# Sequence changes at the interface between a nanobody and a DUF1934 domain-containing protein

## The covered surface and the starting nanobody

The target is a DUF1934 domain-containing protein from the Terrabacteria group. The binder, a nanobody, covers a face built mostly of strands. Greasy and aromatic target residues (V9, I17, L61, V73, M80, Y100, M102, Y108, F110) lie among basic K15 and R53 and acidic E105 and D106, with loop residues such as E56, V57 and N103 at the rim. Structures and outcomes alike are computed, not measured: the effect of each substitution is inferred from how a structure prediction model rates the interface.

Target sequence: MKAKIELRVGEQREKVISDGVGFYSKGRLRYFELDQKTKQEVWFDQDKIEIVRKGEVETRLRFRRFGLSSCEVNSQYGCMQVPVRLLKYEIYPLGIYLSYQMNEEDLYHFYWNIEPLG

Starting nanobody sequence: QVQLQESGGGLVQAGGSLRLSCAASGRNLSGRAIGWFRQAPGKEREFVATIFWSIGITYYTDSVKGRFTISRDNAKNTVYLQMNSLKPDDTAVYYCAAYNILSFLYNEPLTKAYWGQGTQVTVSS

This is the structural model for those sequences.
Amino acid sequence: MKAKIELRVGEQREKVISDGVGFYSKGRLRYFELDQKTKQEVWFDQDKIEIVRKGEVETRLRFRRFGLSSCEVNSQYGCMQVPVRLLKYEIYPLGIYLSYQMNEEDLYHFYWNIEPLG
Amino acid sequence: QVQLQESGGGLVQAGGSLRLSCAASGRNLSGRAIGWFRQAPGKEREFVATIFWSIGITYYTDSVKGRFTISRDNAKNTVYLQMNSLKPDDTAVYYCAAYNILSFLYNEPLTKAYWGQGTQVTVSS
């Protein structure tokens, strides 16, 4: 179904990544970032979330409550893995909060808000 | 944690060239970008160029495309910025920074970046 999907990042939700019409279904989000060219697709359930961002490079974040999490960066010039660790993952009826650590140092915060249209 | 040391700045005539070096020490460069930022007096620090350490992908701000080239030497843990066709507007303190690639890709504030001390580049008319 169509939905307005907002993605904000940062501990204070200060950076808007997406805010526009996308598609929402059970366990799946699809939307463009503000540039209307970079695409994101999210698959999620109670135990895991996977985020694919398709721009000049493709990034694939996989977080699991139980087991190993991963970050892949793919491009026409090669691919690489980046160590990540899930810190917090909460699902709400019309929202998702995700917190994770990269390279055992940096903290990232993702906030999704979903507003169904119709 | 990462420590960065810039070198190679100086005074050069317009149209000339300089090569800046950024020697990185410490661990865990995998998953990081190393890039150059510059700050002219009275202006905010601005992005110049970056390279993803592990796969060599590069990005440049528009004003330096075709004139500047960023590269790396894995054996020396060093990133270079070759600056050609220099203009007076390129005058600034140039800083090397190391940061996670997701910070760059999501255009997040670089509050958790490691920064060098800076090296002065002055381009005279």

Residues are numbered sequentially along each chain, not by an antibody scheme. In the starting model, CDR1 offers R32 to E105 and D106, CDR2 rests on M80 and S75, and the long CDR3 spans the rest of the face.

## CDR1 at the acidic edge, and first changes in CDR2 and CDR3

The first candidate carries the substitution R32L in CDR1. It is predicted to be harmless, scoring level with the starting design, which stays the best design so far. R32 forms salt bridges with the target's E105 and D106, while L32 has no steady target contact. Small shifts in CDR3 accompany the loss, and the contacts do not show why it costs nothing.

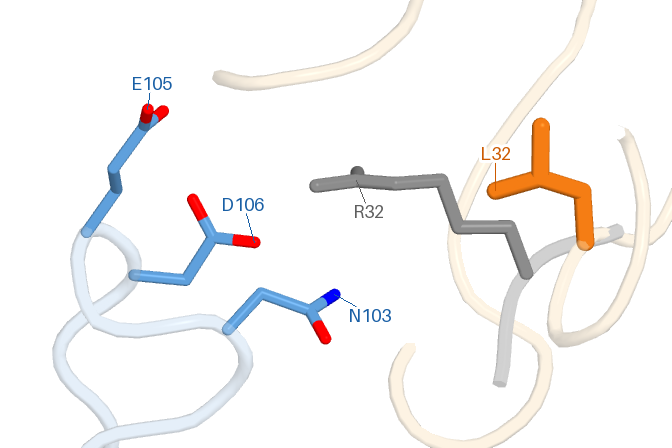
Close-up of R32L with target residues N103, E105 and D106, with the old side chain in gray, the new one in orange and the target in blue. Throughout, dashed lines are the polar contacts of just the one model drawn; the text follows the consensus of the predictions, so the two can differ.

The next candidate combines S54L in CDR2 with Y106Q in CDR3. It is a poorer predicted binder than the best design so far and is set aside. S54 rests on the target's M80, and Y106 lies against I17, R53 and F110. The model does not settle on a placement for the changed chains, so no new contacts can be read. Glutamine lacks the aromatic ring that suits F110, a possible reason, but the pair cannot be separated.

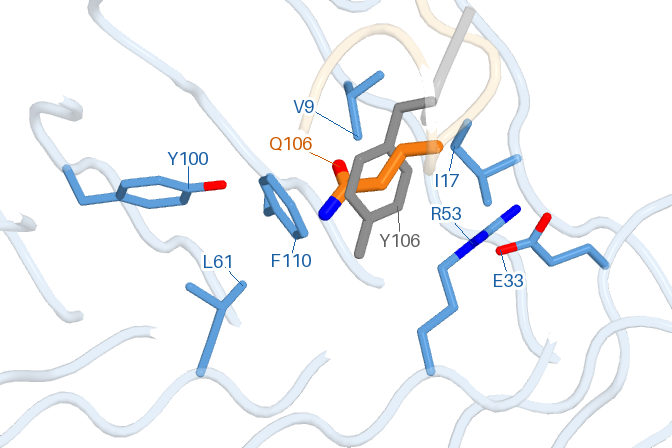
Close-up of Y106Q with target residues V9, I17, E33, R53, L61, Y100 and F110.

N100R and S103V, both in CDR3, come together in another candidate, which underperforms the best design so far in silico and is not kept. N100 touches the target's M102 and D106 and hydrogen-bonds to N103, D106 and Y108; S103 hydrogen-bonds to Y108. The new pose is uncertain. Valine's side chain cannot hydrogen-bond, which may contribute, though the share of each substitution is unknown.

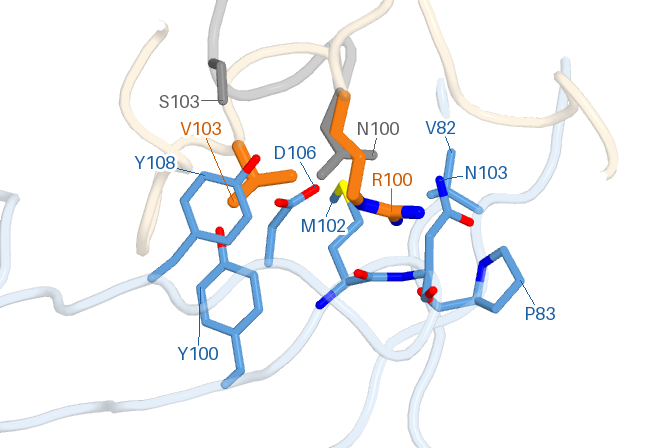
Close-up of N100R and S103V, laid onto the earlier design's pose, with target residues V82, P83, Y100, M102, N103, D106 and Y108.

## CDR2 over M80 and the centre of CDR3

S54D, a single substitution in CDR2, gives a better predicted binder, and this candidate becomes the best design so far. Both S54 and D54 rest on the target's M80. Elsewhere R32 loses its salt bridge with D106, and L102 exchanges contacts with L61 and M102 for one with C71. None of this clearly explains the gain.

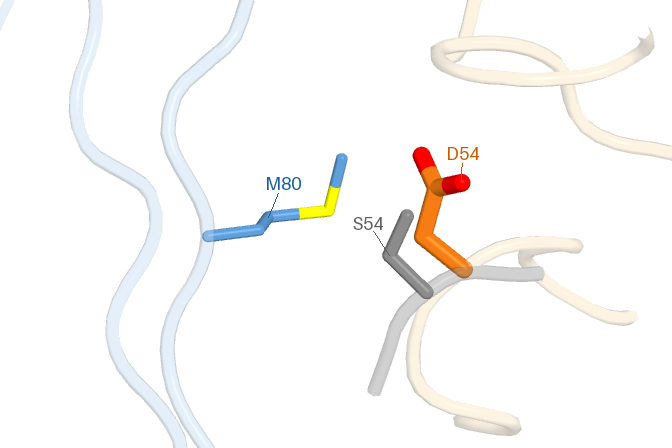
Close-up of S54D with target residue M80.

With G31L in CDR1 and N107E in CDR3, the modelled interaction gets much weaker, and the best design so far is unchanged. G31 sits near the target's M80 and M102, and N107 near V9, K15 and I17, neither with firm side-chain contact. The changed residues have no reliable placement. Leucine's added bulk where glycine had no side chain may be one problem, but the two effects are not isolated.

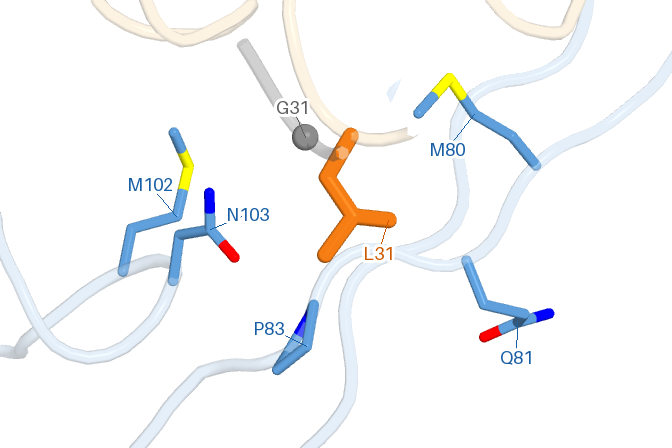
Close-up of G31L with target residues M80, Q81, P83, M102 and N103.

I55W in CDR2 is paired with L102F in CDR3. This candidate scores far below the best design so far and is dropped. I55 lies on the target's C79 and M80, and L102 on C71 and Y100. Both replacements are larger and aromatic, so crowding is a plausible cause; without a dependable pose, it stays a guess, and neither substitution can be blamed alone.

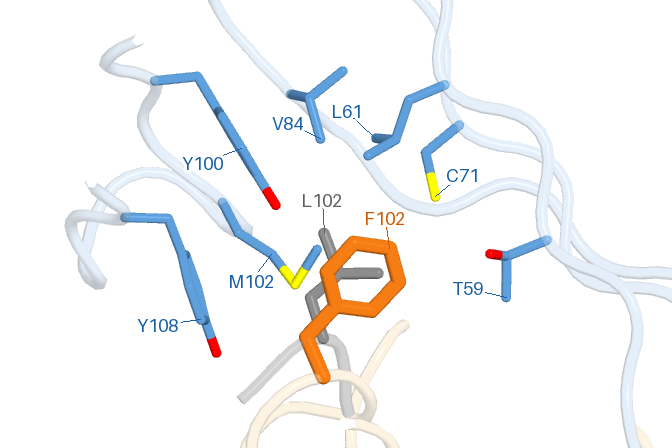
Close-up of L102F with target residues T59, L61, C71, V84, Y100, M102 and Y108.

N100S stands alone in the following candidate and is predicted to be harmful, so the best design so far remains. N100 touches the target's M102 and Y108 and hydrogen-bonds to Y108. S100 keeps the hydrogen bond and the M102 contact but no longer rests on Y108. The shorter side chain probably fills this spot less well.

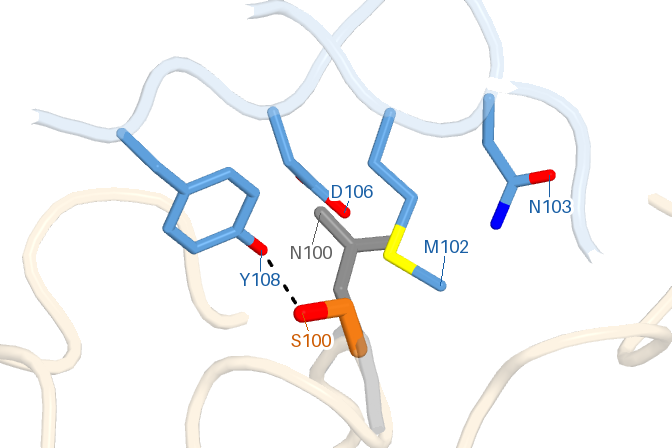
Close-up of N100S with target residues M102, N103, D106 and Y108.

Y59F in CDR2 and Y106K in CDR3 make up the next candidate, a much poorer predicted binder that is not carried forward. Y59 rests on the target's E56; Y106 contacts R53, L61 and F110. No trustworthy new contacts emerge. A lysine beside R53 places like charges close together, which may hurt, although Y59F could also contribute.

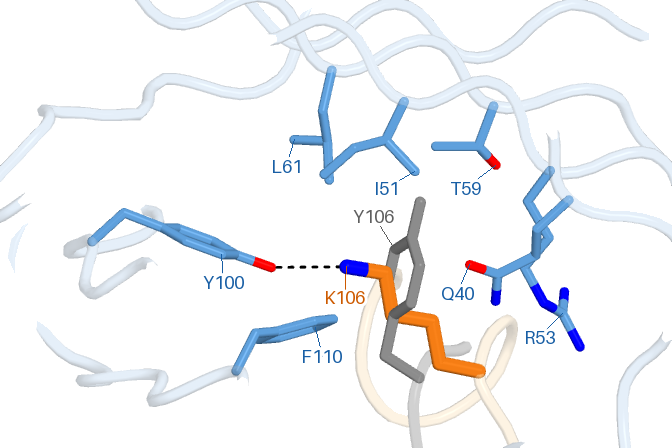
Close-up of Y106K with target residues Q40, I51, R53, T59, L61, Y100 and F110.

R32L returns, now together with L102G in CDR3. The pair is predicted to be strongly harmful, and the best design so far stands. R32 lies near the target's N103 and E105, while L102 rests on C71 and Y100. The pose is again unsettled. Since R32L alone was neutral in the starting design, suspicion falls on L102G, which removes a greasy side chain, but the backgrounds differ.

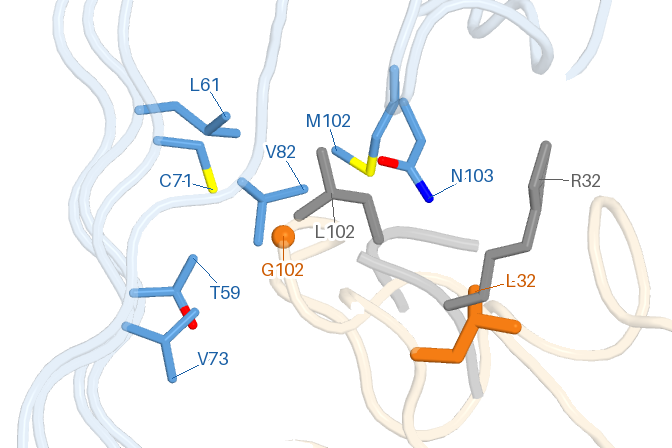
Close-up of L102G and R32L with target residues T59, L61, C71, V73, V82, M102 and N103.

## The CDR3 flank near V9, K15 and F110

I101V and E108L, both in CDR3, are introduced together. The candidate far outperforms its predecessor in silico and becomes the best design so far. V101 keeps the contact with the target's M80 but gives up those of I101 with V73 and V82. L108 touches V9 and Y108, as E108 did, and adds K15. A greasy side chain plausibly suits V9 and the ring of Y108 better than a charged one, but the pair is not separated.

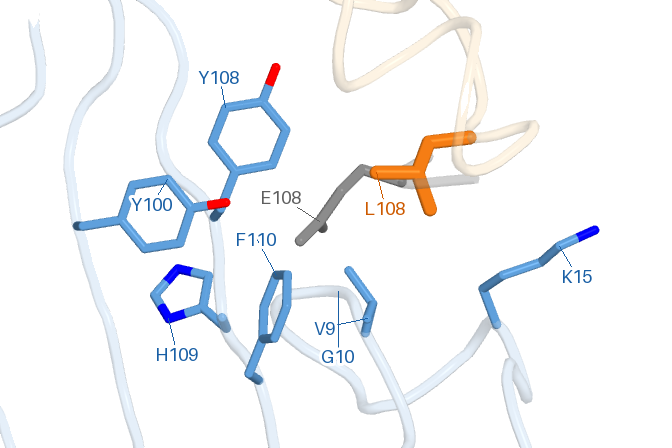
Close-up of E108L with target residues V9, G10, K15, Y100, Y108, H109 and F110.

Y106F removes only a hydroxyl group from CDR3. Even so, the candidate scores below the best design so far, which is kept. Both Y106 and F106 rest on the target's I17, R53 and F110. The listed contacts therefore do not explain the loss; the missing polar group may matter in a way they do not capture.

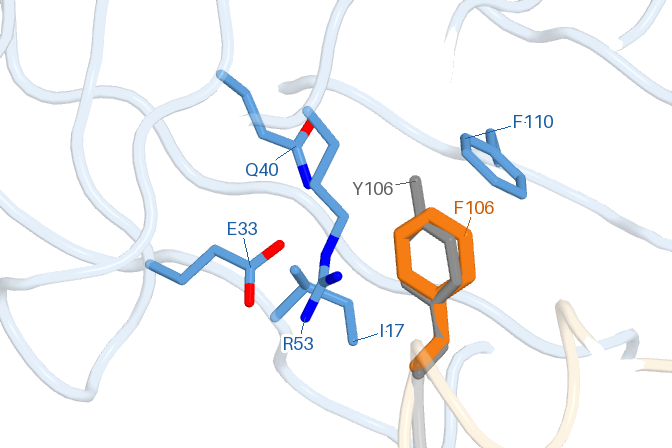
Close-up of Y106F with target residues I17, E33, Q40, R53 and F110.

Combining I55R in CDR2 with Y106N in CDR3 makes the modelled interaction much weaker, and the candidate is rejected. I55 rests on the target's G78, C79 and M80; R55 instead hydrogen-bonds to the backbone of Y77. Y106 leaves I17, R53 and F110, and N106 contacts and hydrogen-bonds to T59. The whole pose shifts, and D54 loses M80. Polar contacts apparently do not repay the lost greasy ones, whichever substitution matters more.

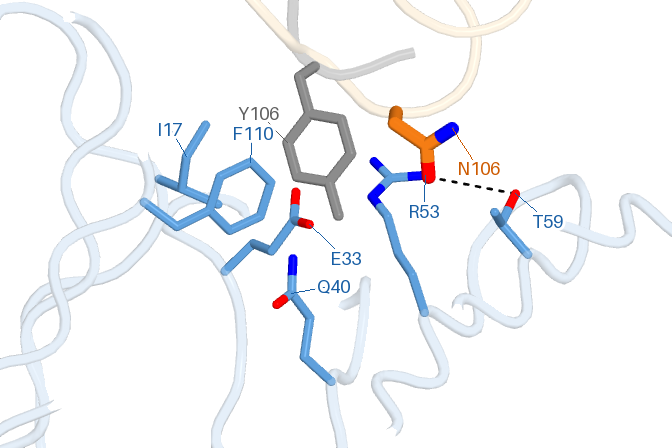
Close-up of Y106N with target residues I17, E33, Q40, R53, T59 and F110.

## D106, Y108 and the outer part of CDR2

K112N, late in CDR3, leaves the prediction essentially unchanged, and the best design so far is retained. K112 rests on the target's D106; N112 does too, and adds a hydrogen bond. Asparagine gives up the positive charge but can still make polar contact with an acidic residue, which may be why little changes.

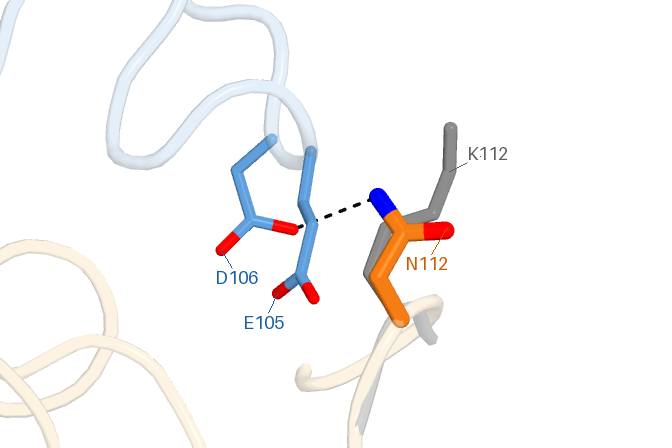
Close-up of K112N with target residues E105 and D106.

S103K is tested alongside Y106F, both in CDR3. The candidate is a far poorer predicted binder and is discarded. K103 keeps the hydrogen bond of S103 to the target's Y108 and gains a salt bridge with D106. Meanwhile N100 loses its contacts with D106, L102 leaves Y100, and F106 no longer touches I17. Y106F is harmful alone; the larger drop here suggests that S103K adds to it, perhaps by disturbing its neighbours.

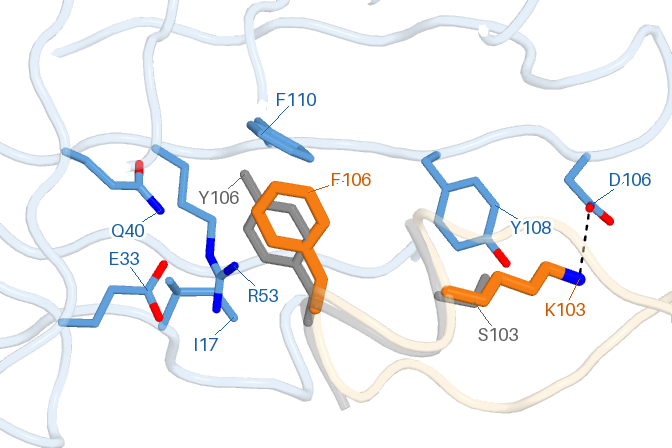
Close-up of Y106F and S103K with target residues I17, E33, Q40, R53, D106, Y108 and F110.

I57S, in CDR2, is the sole substitution in a candidate that proves a poorer predicted binder, leaving the best design so far in place. I57 lies loosely near the target's V57 and S75. S57 gains a hydrogen bond to S75 and a contact with Y77. The likely cost is the greasy surface that isoleucine offers beside V57.

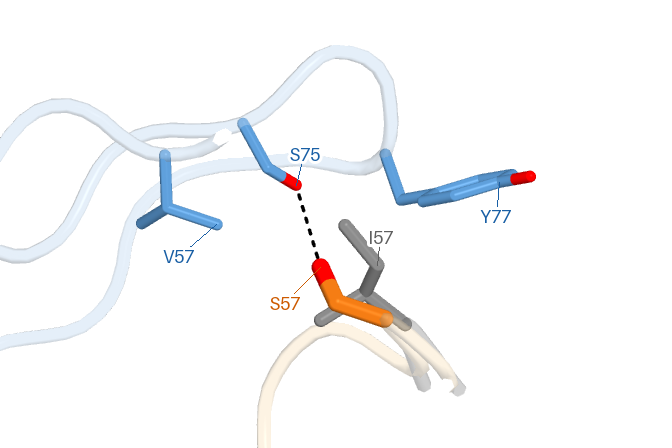
Close-up of I57S with target residues V57, S75 and Y77.

D54Y in CDR2 joins L108V in CDR3, and together they are predicted to be very harmful; neither is kept. D54 and Y54 both rest on the target's M80. L108 touches V9, K15 and Y108, whereas the shorter V108 loses K15. That smaller reach may play a part, but the effects of the two cannot be divided.

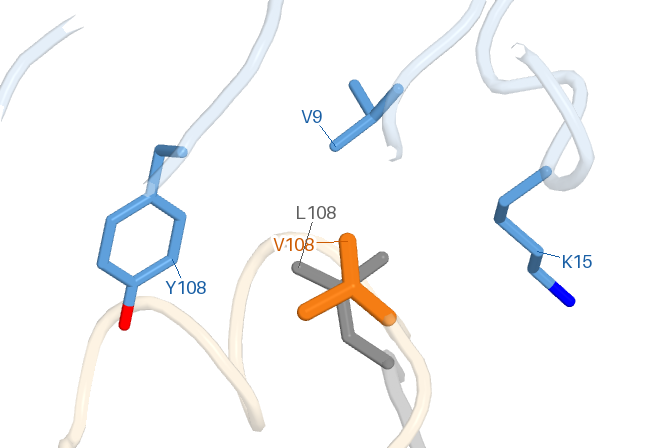
Close-up of L108V with target residues V9, K15 and Y108.

A33V in CDR1 and S103D in CDR3 yield a better predicted binder, and the candidate takes over as the best design so far. Neither A33 nor V33 has a steady target contact. D103 keeps the hydrogen bond of S103 to the target's Y108 and also rests on that residue, a plausible source of the gain, though A33V may contribute. Y59 also gains a hydrogen bond to E56.

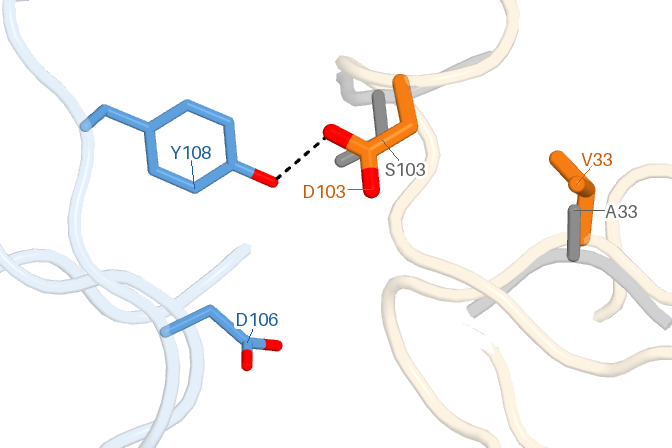
Close-up of S103D and A33V with target residues D106 and Y108.

N100S and K112N, both seen before, are now combined in CDR3. The candidate scores about the same as the best design so far and does not replace it. N100 contacts the target's M102 and hydrogen-bonds to N103, D106 and Y108; S100 keeps only the bond to Y108. N112 stays near D106 without the firm contact of K112. The contacts do not explain why these losses are tolerated here.

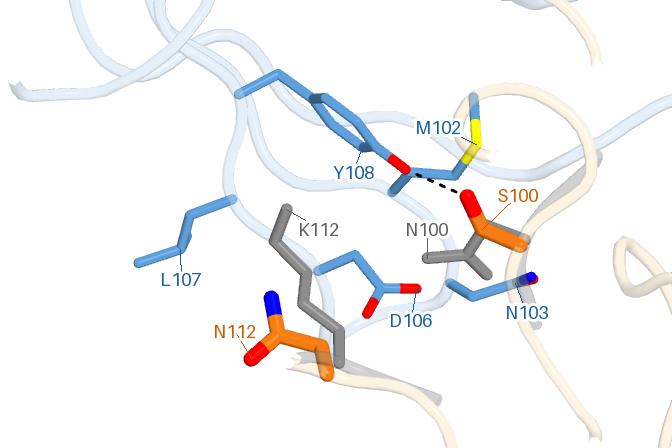
Close-up of N100S and K112N with target residues M102, N103, D106, L107 and Y108.

## The overall best design

The overall best is the candidate that introduced A33V and S103D, which also carries S54D, I101V and E108L. It is a far better predicted binder than the starting nanobody, and its modelled interface is confident. Whether it binds in reality is unknown.

Final nanobody sequence: QVQLQESGGGLVQAGGSLRLSCAASGRNLSGRVIGWFRQAPGKEREFVATIFWDIGITYYTDSVKGRFTISRDNAKNTVYLQMNSLKPDDTAVYYCAAYNVLDFLYNLPLTKAYWGQGTQVTVSS

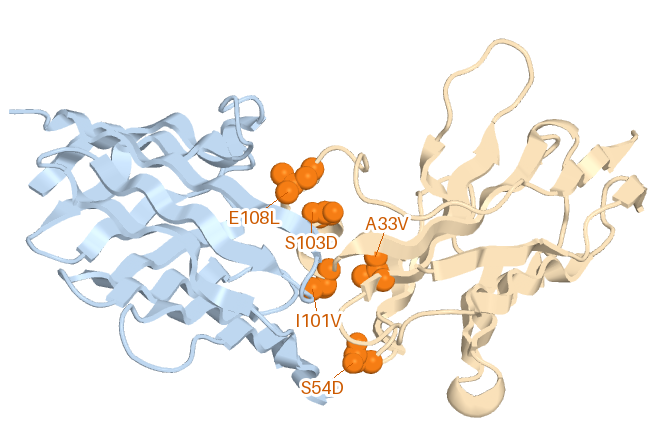
The whole final complex, with the target in pale blue, the binder in pale orange and the side chains that differ from the start as orange spheres.

## What this target wants from a binder

The predictions favor a CDR3 that carries most of the interface. Position 106 wants tyrosine against I17, R53 and F110: phenylalanine alone is worse, and glutamine, lysine and asparagine all sit in losing pairs. Position 108 favors leucine near V9, K15 and Y108, although its gain came with I101V and valine was tried only beside D54Y. Leucine at 102 is best kept, since phenylalanine and glycine appear only in strongly losing pairs.

Near Y108, position 103 favors a small polar or acidic side chain that hydrogen-bonds; aspartate came with A33V, and valine and lysine appear only in losing pairs. Asparagine at 100 is the safer choice, though serine's cost vanishes in the last pairing. In CDR2, aspartate at 54 and isoleucine at 57 are favored by single substitutions, while isoleucine at 55 is supported only by losing pairs. R32 and K112 look replaceable when changed alone, despite their acidic partners.

What to avoid is trading greasy or aromatic contact for new polar bonds, or adding bulk where the fit is already close. A new hydrogen bond or salt bridge does not by itself predict a better binder here.